Student: A tryptophan, the bulkiest of the amino acids, sits in a helix at this site. The target is a tetratricopeptide repeat protein from the PVC group, possibly just one domain of it.

The target sequence is: MTPAELKQSALKDARPPAGLGEAALALWYLKKGDWDKSHAIAQDLHDAHGAWIHGLLHLIEGDLSNARYWFAEAGRPPVKPAQAEALWDEIATVVLA

The starting antibody Fv is: VH: EVKLEESGAELVRPGASVTLSCAASGYTFVHHQMHWVKQPPVGGLEWIGTLNPAFNIAAYNQNFKGRATLTADKSSSTAYMELRSLTSEDSAVYYCTRIPYYDEDDDSDNNIDYWGQGTSVTVSS VL: DIQMTQSPSSLSASLGGKVTITCQSSQDINKDIGWYQHKPGKGPRLLIHYASRLEPDIPSRFSGSGSGRDYSFSISNLEPEDTATYYCLQVRKIPFTFGAGTKLELK

This is the structural model for those sequences.
């Protein structure tokens, strides 16, 4: 599954595709507009991908201090709020690789 | 030229709901987050919430959570605020606003570079 | 919630003079503060972001400084059009919060 396919699924489908890993599932819910569900999944991940998505979640909501903390935990550079959509694409590319 | 064109004045009864609209033009709508801000007749300004139009996701001031809903329609570049269970305390001017995008500034913040003209809401019995 | 204590609530000053307005936050906000000018019948106007960064087309007689919890905003060489209400806004942590405002009048 490609990032474009994941994005299109989130935009058109009511339920996530079967067989998504947890990081991909968190990204699907985030693109779907379900911040709370995405956050719950990302919060339970304990790796760099989870931390990266966690940073994106706080960036999207405007909690910039928390976003920067989680980007640092993921070993990733900080990202501006306006670049959140591009960051979703970047994380999806890495996660689905 | 950046424009935020807000919907017209509203006169409503207590307990009702209102939906205010904010049509954006002159920039790429999904690139900028937006605040909604309340200005009561007396007192200072109050942040209601921040809308991310790219994700159609909002964060809310707890004082408005459960009563306010911020949404975006990307196809029309229009933001909406629904405010429910209105009381006289909700009589105010409501602004939609744009948060700046700074290409070079890695300390981007949630300040406001453009304000709509404001929508007056009057709640009266 | 982060509270912003803005002082003074009102000022009266002479043309050509200088005024200073302060905001103290209840927590460290790491320069995540903006200063706004608000005139009746219009939406507020952003003058300064990130404590000290002047917005495009804003005259250099407007300035800001500070760090941590203590922030200042000054207008030098006061002009008649500076009559307005001025606000600080912290944008560090939701809920974002405004100071109570400072009404400036020129004599």
């Amino acid at each position: 599954m490609t990032p474009a396919e994941l994005k299109q699924s989130a935009l058109k489908d009511a339920r996530p595709p079967a067989g998504l890993g947890e990081a991909a599932l968190a990204l699907w819910y985030l693109k779907k507009g379900d911040w709370d569900k995405s956050h719950a999944i990302a919060q339970d991940l304990h790796d760099a991908h989870g931390a990266w998505i966690h940073g994106l979640l706080h960036l999207i909501e405007g909690d910039l201090s928390n976003a920067r903390y989680w980007f640092a935990e993921a070993g990733r550079p900080p990202v501006k709020p306006a670049q959140a959509e591009a960051l979703w694409d970047e994380i999806a590319t890495v996660v689905l690789a | 030229e950046v424009k935020l064109e807000e919907s017209g004045a509203e006169l409503v009864r207590p307990g009702a709901s209102v939906t205010l609209s904010c049509a954006a033009s002159g920039y790429t709508f999904v690139h900028h987050q937006m605040h909604w801000v309340k200005q009561p007749p007396v007192g200072g300004l109050e942040w209601i919430g921040t809308l991310n139009p790219a994700f159609n996701i909002a964060a809310y001031n707890q004082n408005f959570k459960g009563r306010a809903t911020l949404t975006a329609d990307k196809s029309s570049s229009t933001a909406y605020m629904e405010l429910r269970s209105l009381t006289s305390e909700d009589s105010a001017v409501y602004y939609c606003t744009r948060i700046p995008y700074y290409d070079e500034d890695d300390d981007s913040d949630n300040n406001i570079d453009y304000w709509g003209q404001g929508t007056s809401v009057t709640v009266s019995s | 919630d982060i509270q912003m204590t803005q002082s003074p609530s009102s000022l009266s000053a002479s043309l050509g003079g200088k005024v200073t307005i302060t905001c103290q936050s209840s927590q460290d906000i790491n320069k995540d503060i903006g200063w706004y000018q608000h005139k009746p019948g219009k939406g507020p106007r952003l003058l300064i972001h990130y404590a000290s960064r002047l917005e495009p087309d804003i005259p250099s007689r407007f300035s800001g400084s500070g760090s941590g919890r203590d922030y200042s905003f000054s207008i030098s060489n006061l002009e008649p059009e500076d009559t307005a209400t001025y606000y600080c806004l912290q944008v560090r942590k939701i809920p974002f919060t405004f100071g109570a405002g400072t009404k400036l009048e020129l004599k």

How should I read the results?

Tutor: As predictions: every structure and outcome is computed, and nothing is measured in a lab. H: and L: mark the antibody's heavy and light chains, each numbered sequentially, and residues without a prefix belong to the target. Each variant is compared with the baseline, the best design so far. The starting design has no reliable pose.

Student: What does H:Gln33→Arg do in CDR-H1?

Tutor: Predicted binding is stronger. The antibody now has a modelled placement, with the arginine lying against Pro81 in a target loop. Its long side chain may supply a foothold, though there is no dependable earlier pose for comparison. This becomes the baseline.

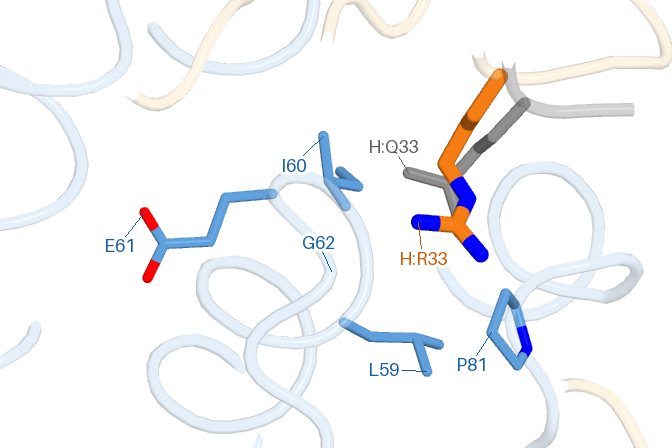
H:Gln33→Arg near Ile60, Glu61 and Pro81, with the old side chain gray, the new one orange and target residues blue. Dashes in these pictures mark polar contacts in a single prediction; the text follows the consensus of the predictions, so the two can differ.

Student: And H:Asp103→Tyr/L:Arg92→Asn, in CDR-H3 and CDR-L3?

Tutor: The pair is predicted to boost binding, and both swaps stay. L:Arg92 sits near the target's Arg68, positive against positive. Asparagine removes that repulsion, and its backbone hydrogen-bonds to the backbone of Leu64 and Ser65. H:Asp103 has no stable contact, while the tyrosine grazes Gln83. Charge relief is a plausible cause, but the swaps arrive together.

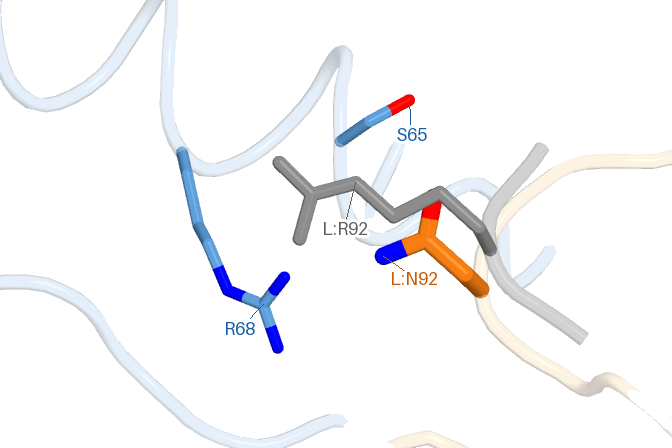
L:Arg92→Asn beside the target's Ser65 and Arg68.

Student: What about H:Val30→Thr/H:Arg33→Gln, which restores that CDR-H1 glutamine?

Tutor: This variant is predicted to bind more tightly and becomes the baseline. Arginine's packing on Pro81 gives way to a glutamine hydrogen bond with the backbone of Ile60. H:Thr30 brushes Glu85, where valine has no lasting contact, and L:Ile94 gains packing on Gly62. Glutamine may suit the site now that other residues have changed, though threonine could also contribute.

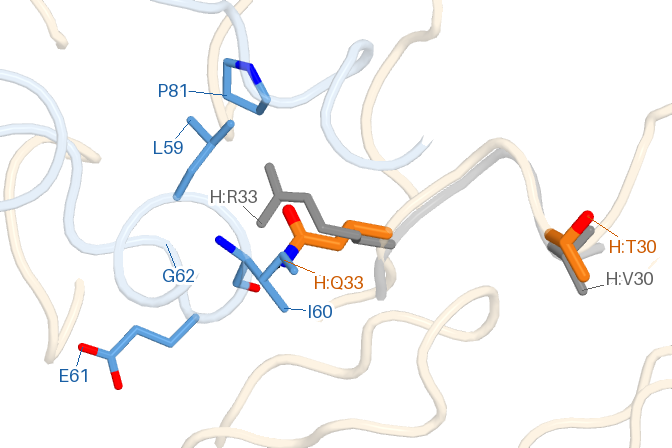
H:Val30→Thr/H:Arg33→Gln, with the target's Leu59 to Gly62 and Pro81.

Student: How does H:Ile57→Met fare in CDR-H2?

Tutor: Predicted binding is much weaker, so isoleucine stays. It packs against Gly33, Trp35 and Ile60, whereas methionine meets Leu11 and Lys31 in a shifted pose. Elsewhere, H:Asn52 loses Ile60, L:Ile94 loses Glu61, and L:Asn92 loses its bond to Ser65. Both side chains are hydrophobic, so the compact, branched shape probably matters.

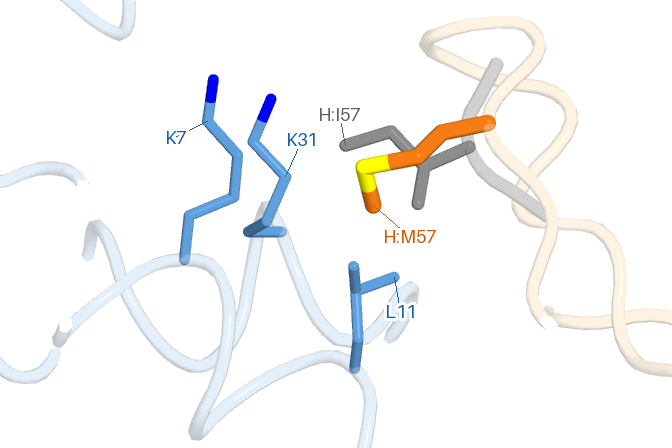
H:Ile57→Met near Lys7, Leu11 and Lys31, with the old binder laid onto the new pose.

Student: What happens with L:Ile94→Val in CDR-L3?

Tutor: It is predicted to diminish binding and is dropped. Isoleucine rests on Glu61 and Gly62, while valine keeps only Gly62. Being one carbon shorter, it seems unable to cover the same stretch of surface.

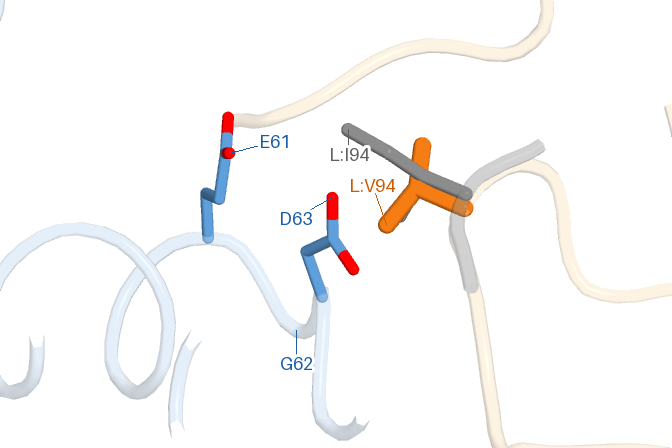
L:Ile94→Val beside the target's Glu61, Gly62 and Asp63.

Student: And H:Asn52→Ile/H:Phe55→Tyr, both in CDR-H2?

Tutor: That variant is predicted to bind more weakly, so the baseline holds. The pose changes, and position 52 trades Ile60 for Lys32. Tyrosine keeps the phenylalanine's neighbors: Leu30, Lys31, Ile60, Ala84, Glu85 and Trp88. Its hydroxyl may be awkward in that largely hydrophobic pocket, or the new isoleucine may disturb the fit.

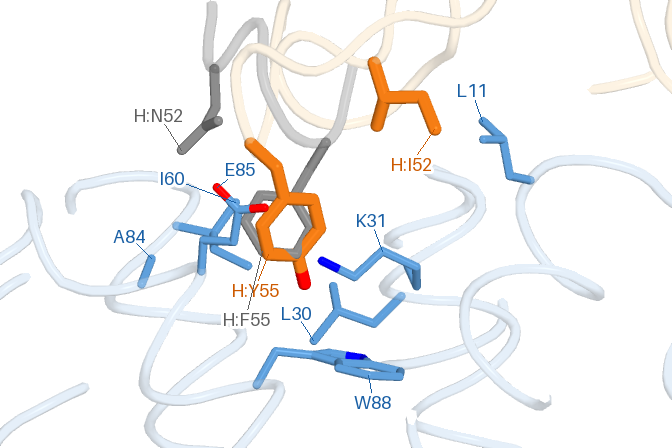
H:Asn52→Ile/H:Phe55→Tyr, with target residues including Leu30, Ile60 and Trp88.

Student: What does H:Asn110→Asp do in CDR-H3?

Tutor: It is predicted to be beneficial and is carried forward. Asparagine hydrogen-bonds to the backbone of Gly62, while aspartate makes no persistent target contact. H:Tyr101 moves off Ala82 onto Gly62, Leu64 and Pro81. Meanwhile, L:Lys93 loses its salt bridge to Asp63, and L:Phe96 its packing on Gly62. The gain may be indirect, coming through the tyrosine's new seat.

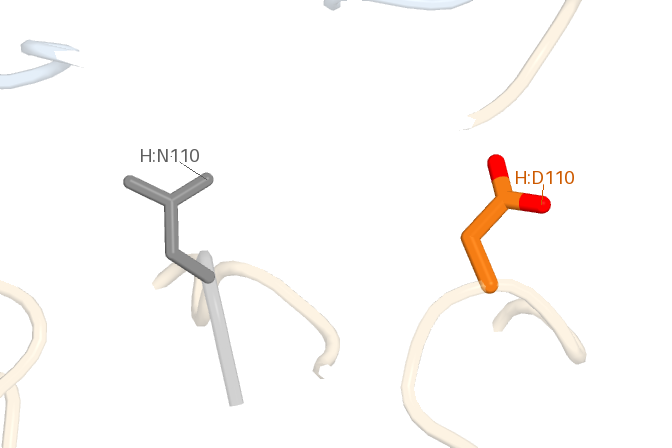
H:Asn110→Asp, with the old binder laid onto the new pose and no target residue close enough to draw.

Student: How about L:Lys93→Arg/L:Phe96→Leu in CDR-L3?

Tutor: Predicted binding is stronger, making this the baseline. The lysine only skims Asp63 and Ser65, whereas arginine packs against Ser65. Leucine gives up phenylalanine's faint touch on Gly62, and L:Ile94 extends its packing to Asp63. A smaller residue at 96 might let the loop settle closer, but this pair alone cannot show that.

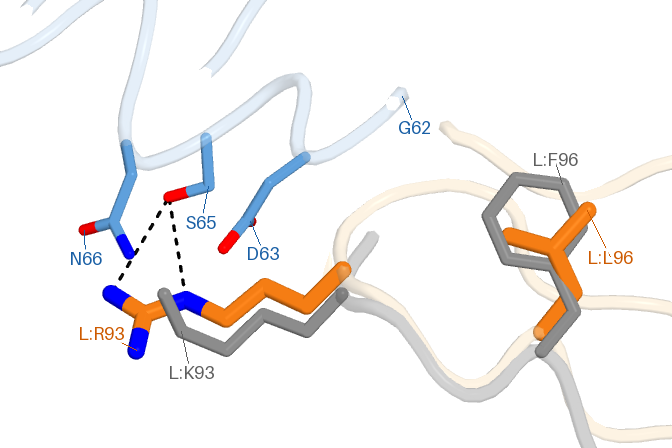
L:Lys93→Arg/L:Phe96→Leu near the target's Gly62, Asp63, Ser65 and Asn66.

Student: What about H:Phe55→Arg/H:Ser108→Glu, in CDR-H2 and CDR-H3?

Tutor: The pair is predicted to be strongly deleterious and is discarded. No trustworthy pose remains. In the baseline, H:Phe55 fills the pocket by Leu30, Ile60 and Trp88, while H:Ser108 hardly reaches Lys80. Putting a charge in place of that ring is the likelier problem, though the glutamate cannot be cleared.

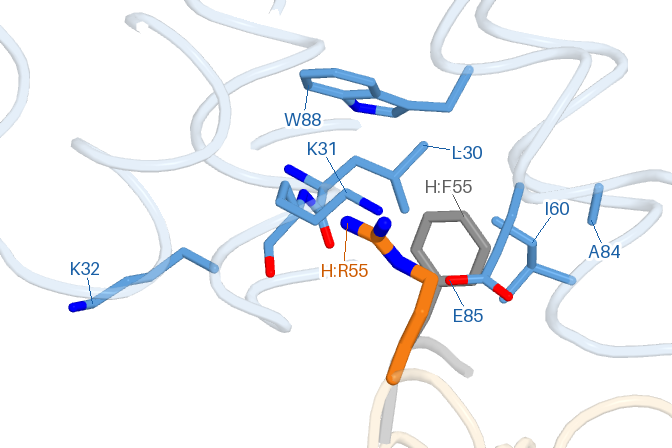
H:Phe55→Arg laid onto the earlier design's pose, among target residues including Leu30, Lys31, Ile60 and Trp88.

Student: And H:Thr50→Tyr in CDR-H2?

Tutor: It is predicted to diminish binding sharply, so threonine remains. Threonine lightly touches Glu61, but tyrosine finds no stable partner and the pose shifts. H:Ala59 comes off Glu61, H:Tyr103 off Leu64, and L:Arg93 off Ser65. There is probably too little room for a ring here.

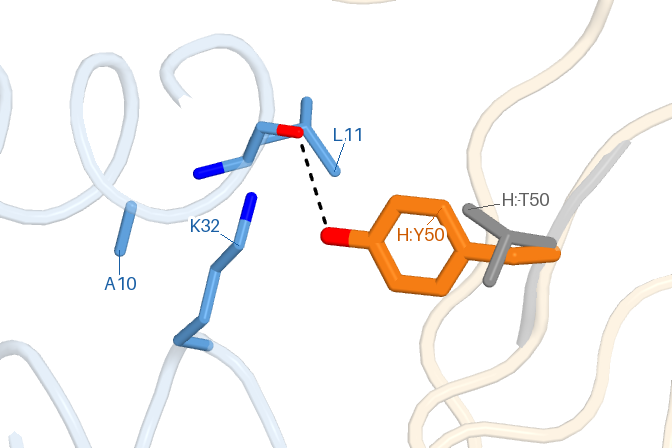
H:Thr50→Tyr near Ala10, Leu11 and Lys32, with the old binder laid onto the new pose.

Student: What comes of H:Ile57→Tyr/H:Tyr103→Trp?

Tutor: This variant is predicted to bind far more weakly and is set aside. Position 57 keeps Trp35 and Ile60 but exchanges Gly33 for Glu61. H:Tyr103 by now lies on Leu64, Lys80 and Pro81, and tryptophan keeps only Lys80, reaching Arg68 and Pro78 instead. H:Asn52 gains a hydrogen bond to the Ile60 backbone, but H:Phe55 loses Lys31 and H:Ala59 loses Glu61. Either larger side chain could be straining the fit.

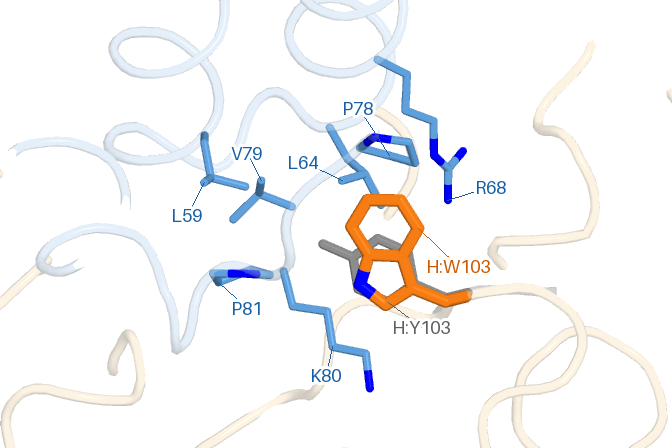
H:Tyr103→Trp with target residues including Leu64, Arg68, Pro78, Lys80 and Pro81.

Student: How does L:Ile94→Tyr compare?

Tutor: Predicted binding is far weaker, and the baseline stands. Isoleucine spans Glu61, Gly62 and Asp63, whereas the tyrosine variant has no credible pose. Together with the valine result, this suggests a narrow size preference: enough to cover the turn without crowding it.

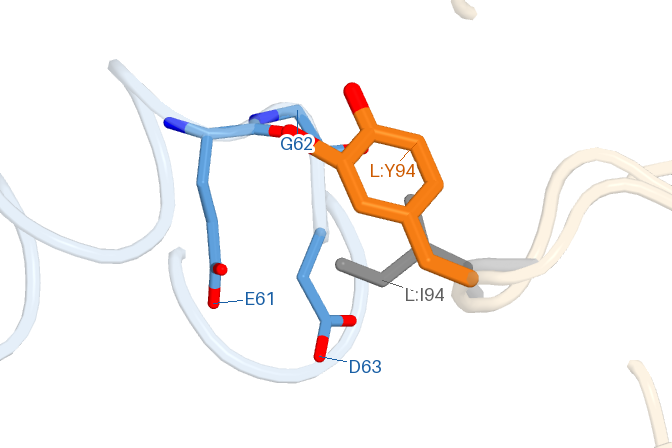
L:Ile94→Tyr next to the target's Glu61, Gly62 and Asp63.

Student: What about H:Tyr101→Arg/H:Tyr103→Thr in CDR-H3?

Tutor: These swaps are predicted to be very deleterious and are not kept. H:Tyr101 packs on Gly62 and Pro81, and H:Tyr103 on Leu64, Lys80 and Pro81. Neither replacement holds a target contact, the pose moves, and L:Ile94 leaves Gly62. A charged side chain and a small polar one seem poor covers for leucine and proline.

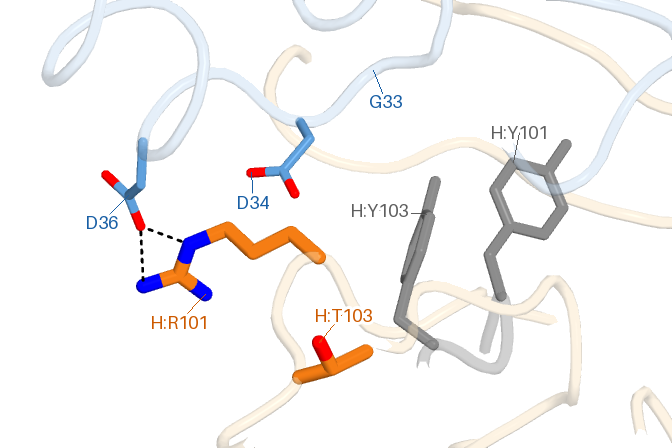
H:Tyr101→Arg/H:Tyr103→Thr near Gly33, Asp34 and Asp36, with the old binder laid onto the new pose.

Student: And H:Thr30→Pro/H:Phe55→Tyr?

Tutor: The variant is predicted to bind much more weakly, so neither swap stays. Proline grazes Glu85 just as threonine does. Tyrosine adds a hydrogen bond to the backbone of Ala84 but loses phenylalanine's packing on Lys31 and Trp88, and H:Ala59 leaves Glu61. The hydroxyl may pull the ring out of position, although proline could also distort CDR-H1.

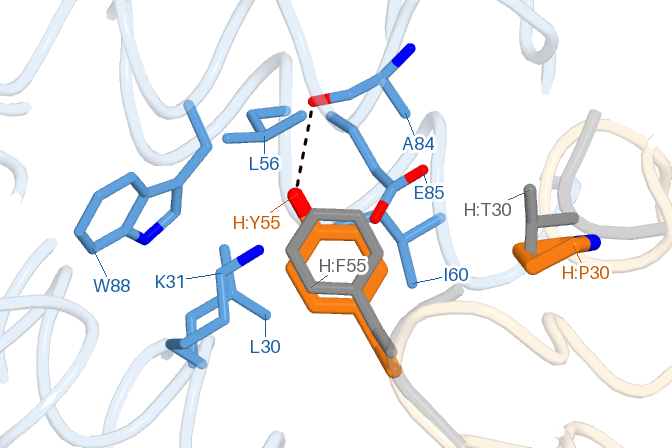
H:Thr30→Pro/H:Phe55→Tyr, with target residues including Lys31, Ala84, Glu85 and Trp88.

Student: What does H:Tyr101→Leu/H:Tyr103→Ile do?

Tutor: It is predicted to be about neutral, and the baseline keeps its tyrosines. Leucine holds Pro81 and takes Leu64 in place of Gly62. Isoleucine gives up tyrosine's packing and just brushes Leu64 and Arg68, while L:Arg93 loses Ser65. Set against the arginine and threonine pair, this suggests hydrophobic character matters more here than aromatic rings.

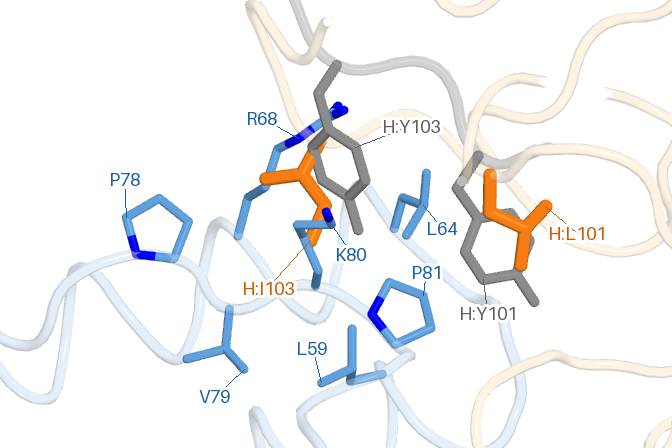
H:Tyr101→Leu/H:Tyr103→Ile, with target residues including Leu64, Arg68, Lys80 and Pro81.

Student: And L:Arg93→Lys?

Tutor: Predicted binding is essentially unchanged, so arginine stays. Its packing on Ser65 is replaced by lysine's salt bridge to Asp63 and hydrogen bond to Ser65. Either positive residue seems to serve, which points to L:Phe96→Leu as the likelier source of their earlier joint gain.

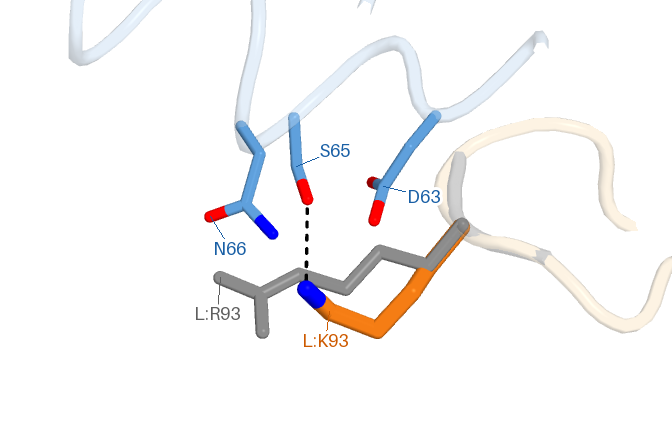
L:Arg93→Lys beside the target's Asp63, Ser65 and Asn66.

Student: Which design comes out best overall?

Tutor: The one carrying H:Val30→Thr/H:Asp103→Tyr/H:Asn110→Asp/L:Arg92→Asn/L:Lys93→Arg/L:Phe96→Leu. It is predicted to bind far more tightly than the start, and its modelled interface is confident.

Its sequence is: VH: EVKLEESGAELVRPGASVTLSCAASGYTFTHHQMHWVKQPPVGGLEWIGTLNPAFNIAAYNQNFKGRATLTADKSSSTAYMELRSLTSEDSAVYYCTRIPYYYEDDDSDDNIDYWGQGTSVTVSS VL: DIQMTQSPSSLSASLGGKVTITCQSSQDINKDIGWYQHKPGKGPRLLIHYASRLEPDIPSRFSGSGSGRDYSFSISNLEPEDTATYYCLQVNRIPLTFGAGTKLELK

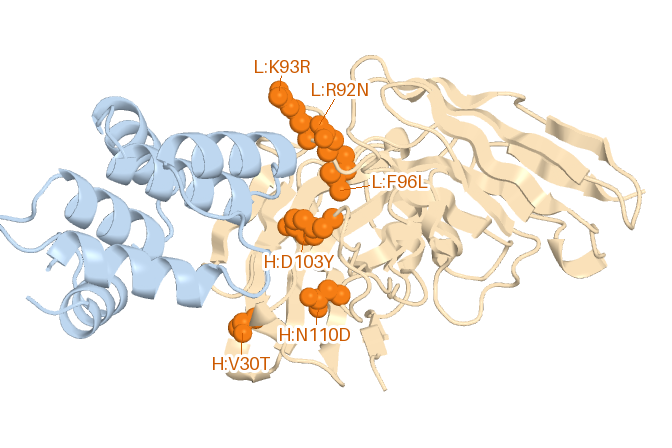
The whole final complex, with the target pale blue, the binder pale orange and side chains that differ from the start as orange spheres.

Student: So what does this target want from a binder?

Tutor: The predictions favor fitted hydrophobic packing. H:Phe55 occupies the pocket between Leu30, Ile60 and Trp88, and every variant replacing it fares worse, though always alongside another swap. Branched H:Ile57 suits the surface by Trp35, and L:Ile94 fits Glu61 to Asp63. H:101 and H:103 call for hydrophobic side chains over Leu64 and Pro81, either tyrosines or the leucine and isoleucine pair.

Polar contacts complete the modelled interface. H:Gln33 bonds to the backbone of Ile60 and L:Asn92 to that of Ser65. Arg68 forms a salt bridge with L:Asp32 and a hydrogen bond with the H:Tyr102 backbone. The predictions also favor aspartate at H:110, probably leucine at L:96, and either arginine or lysine at L:93.

They argue against a positive charge facing Arg68, charges replacing the hydrophobic anchors, methionine at H:57, a shorter side chain at L:94, and bulky rings at H:50 or L:94.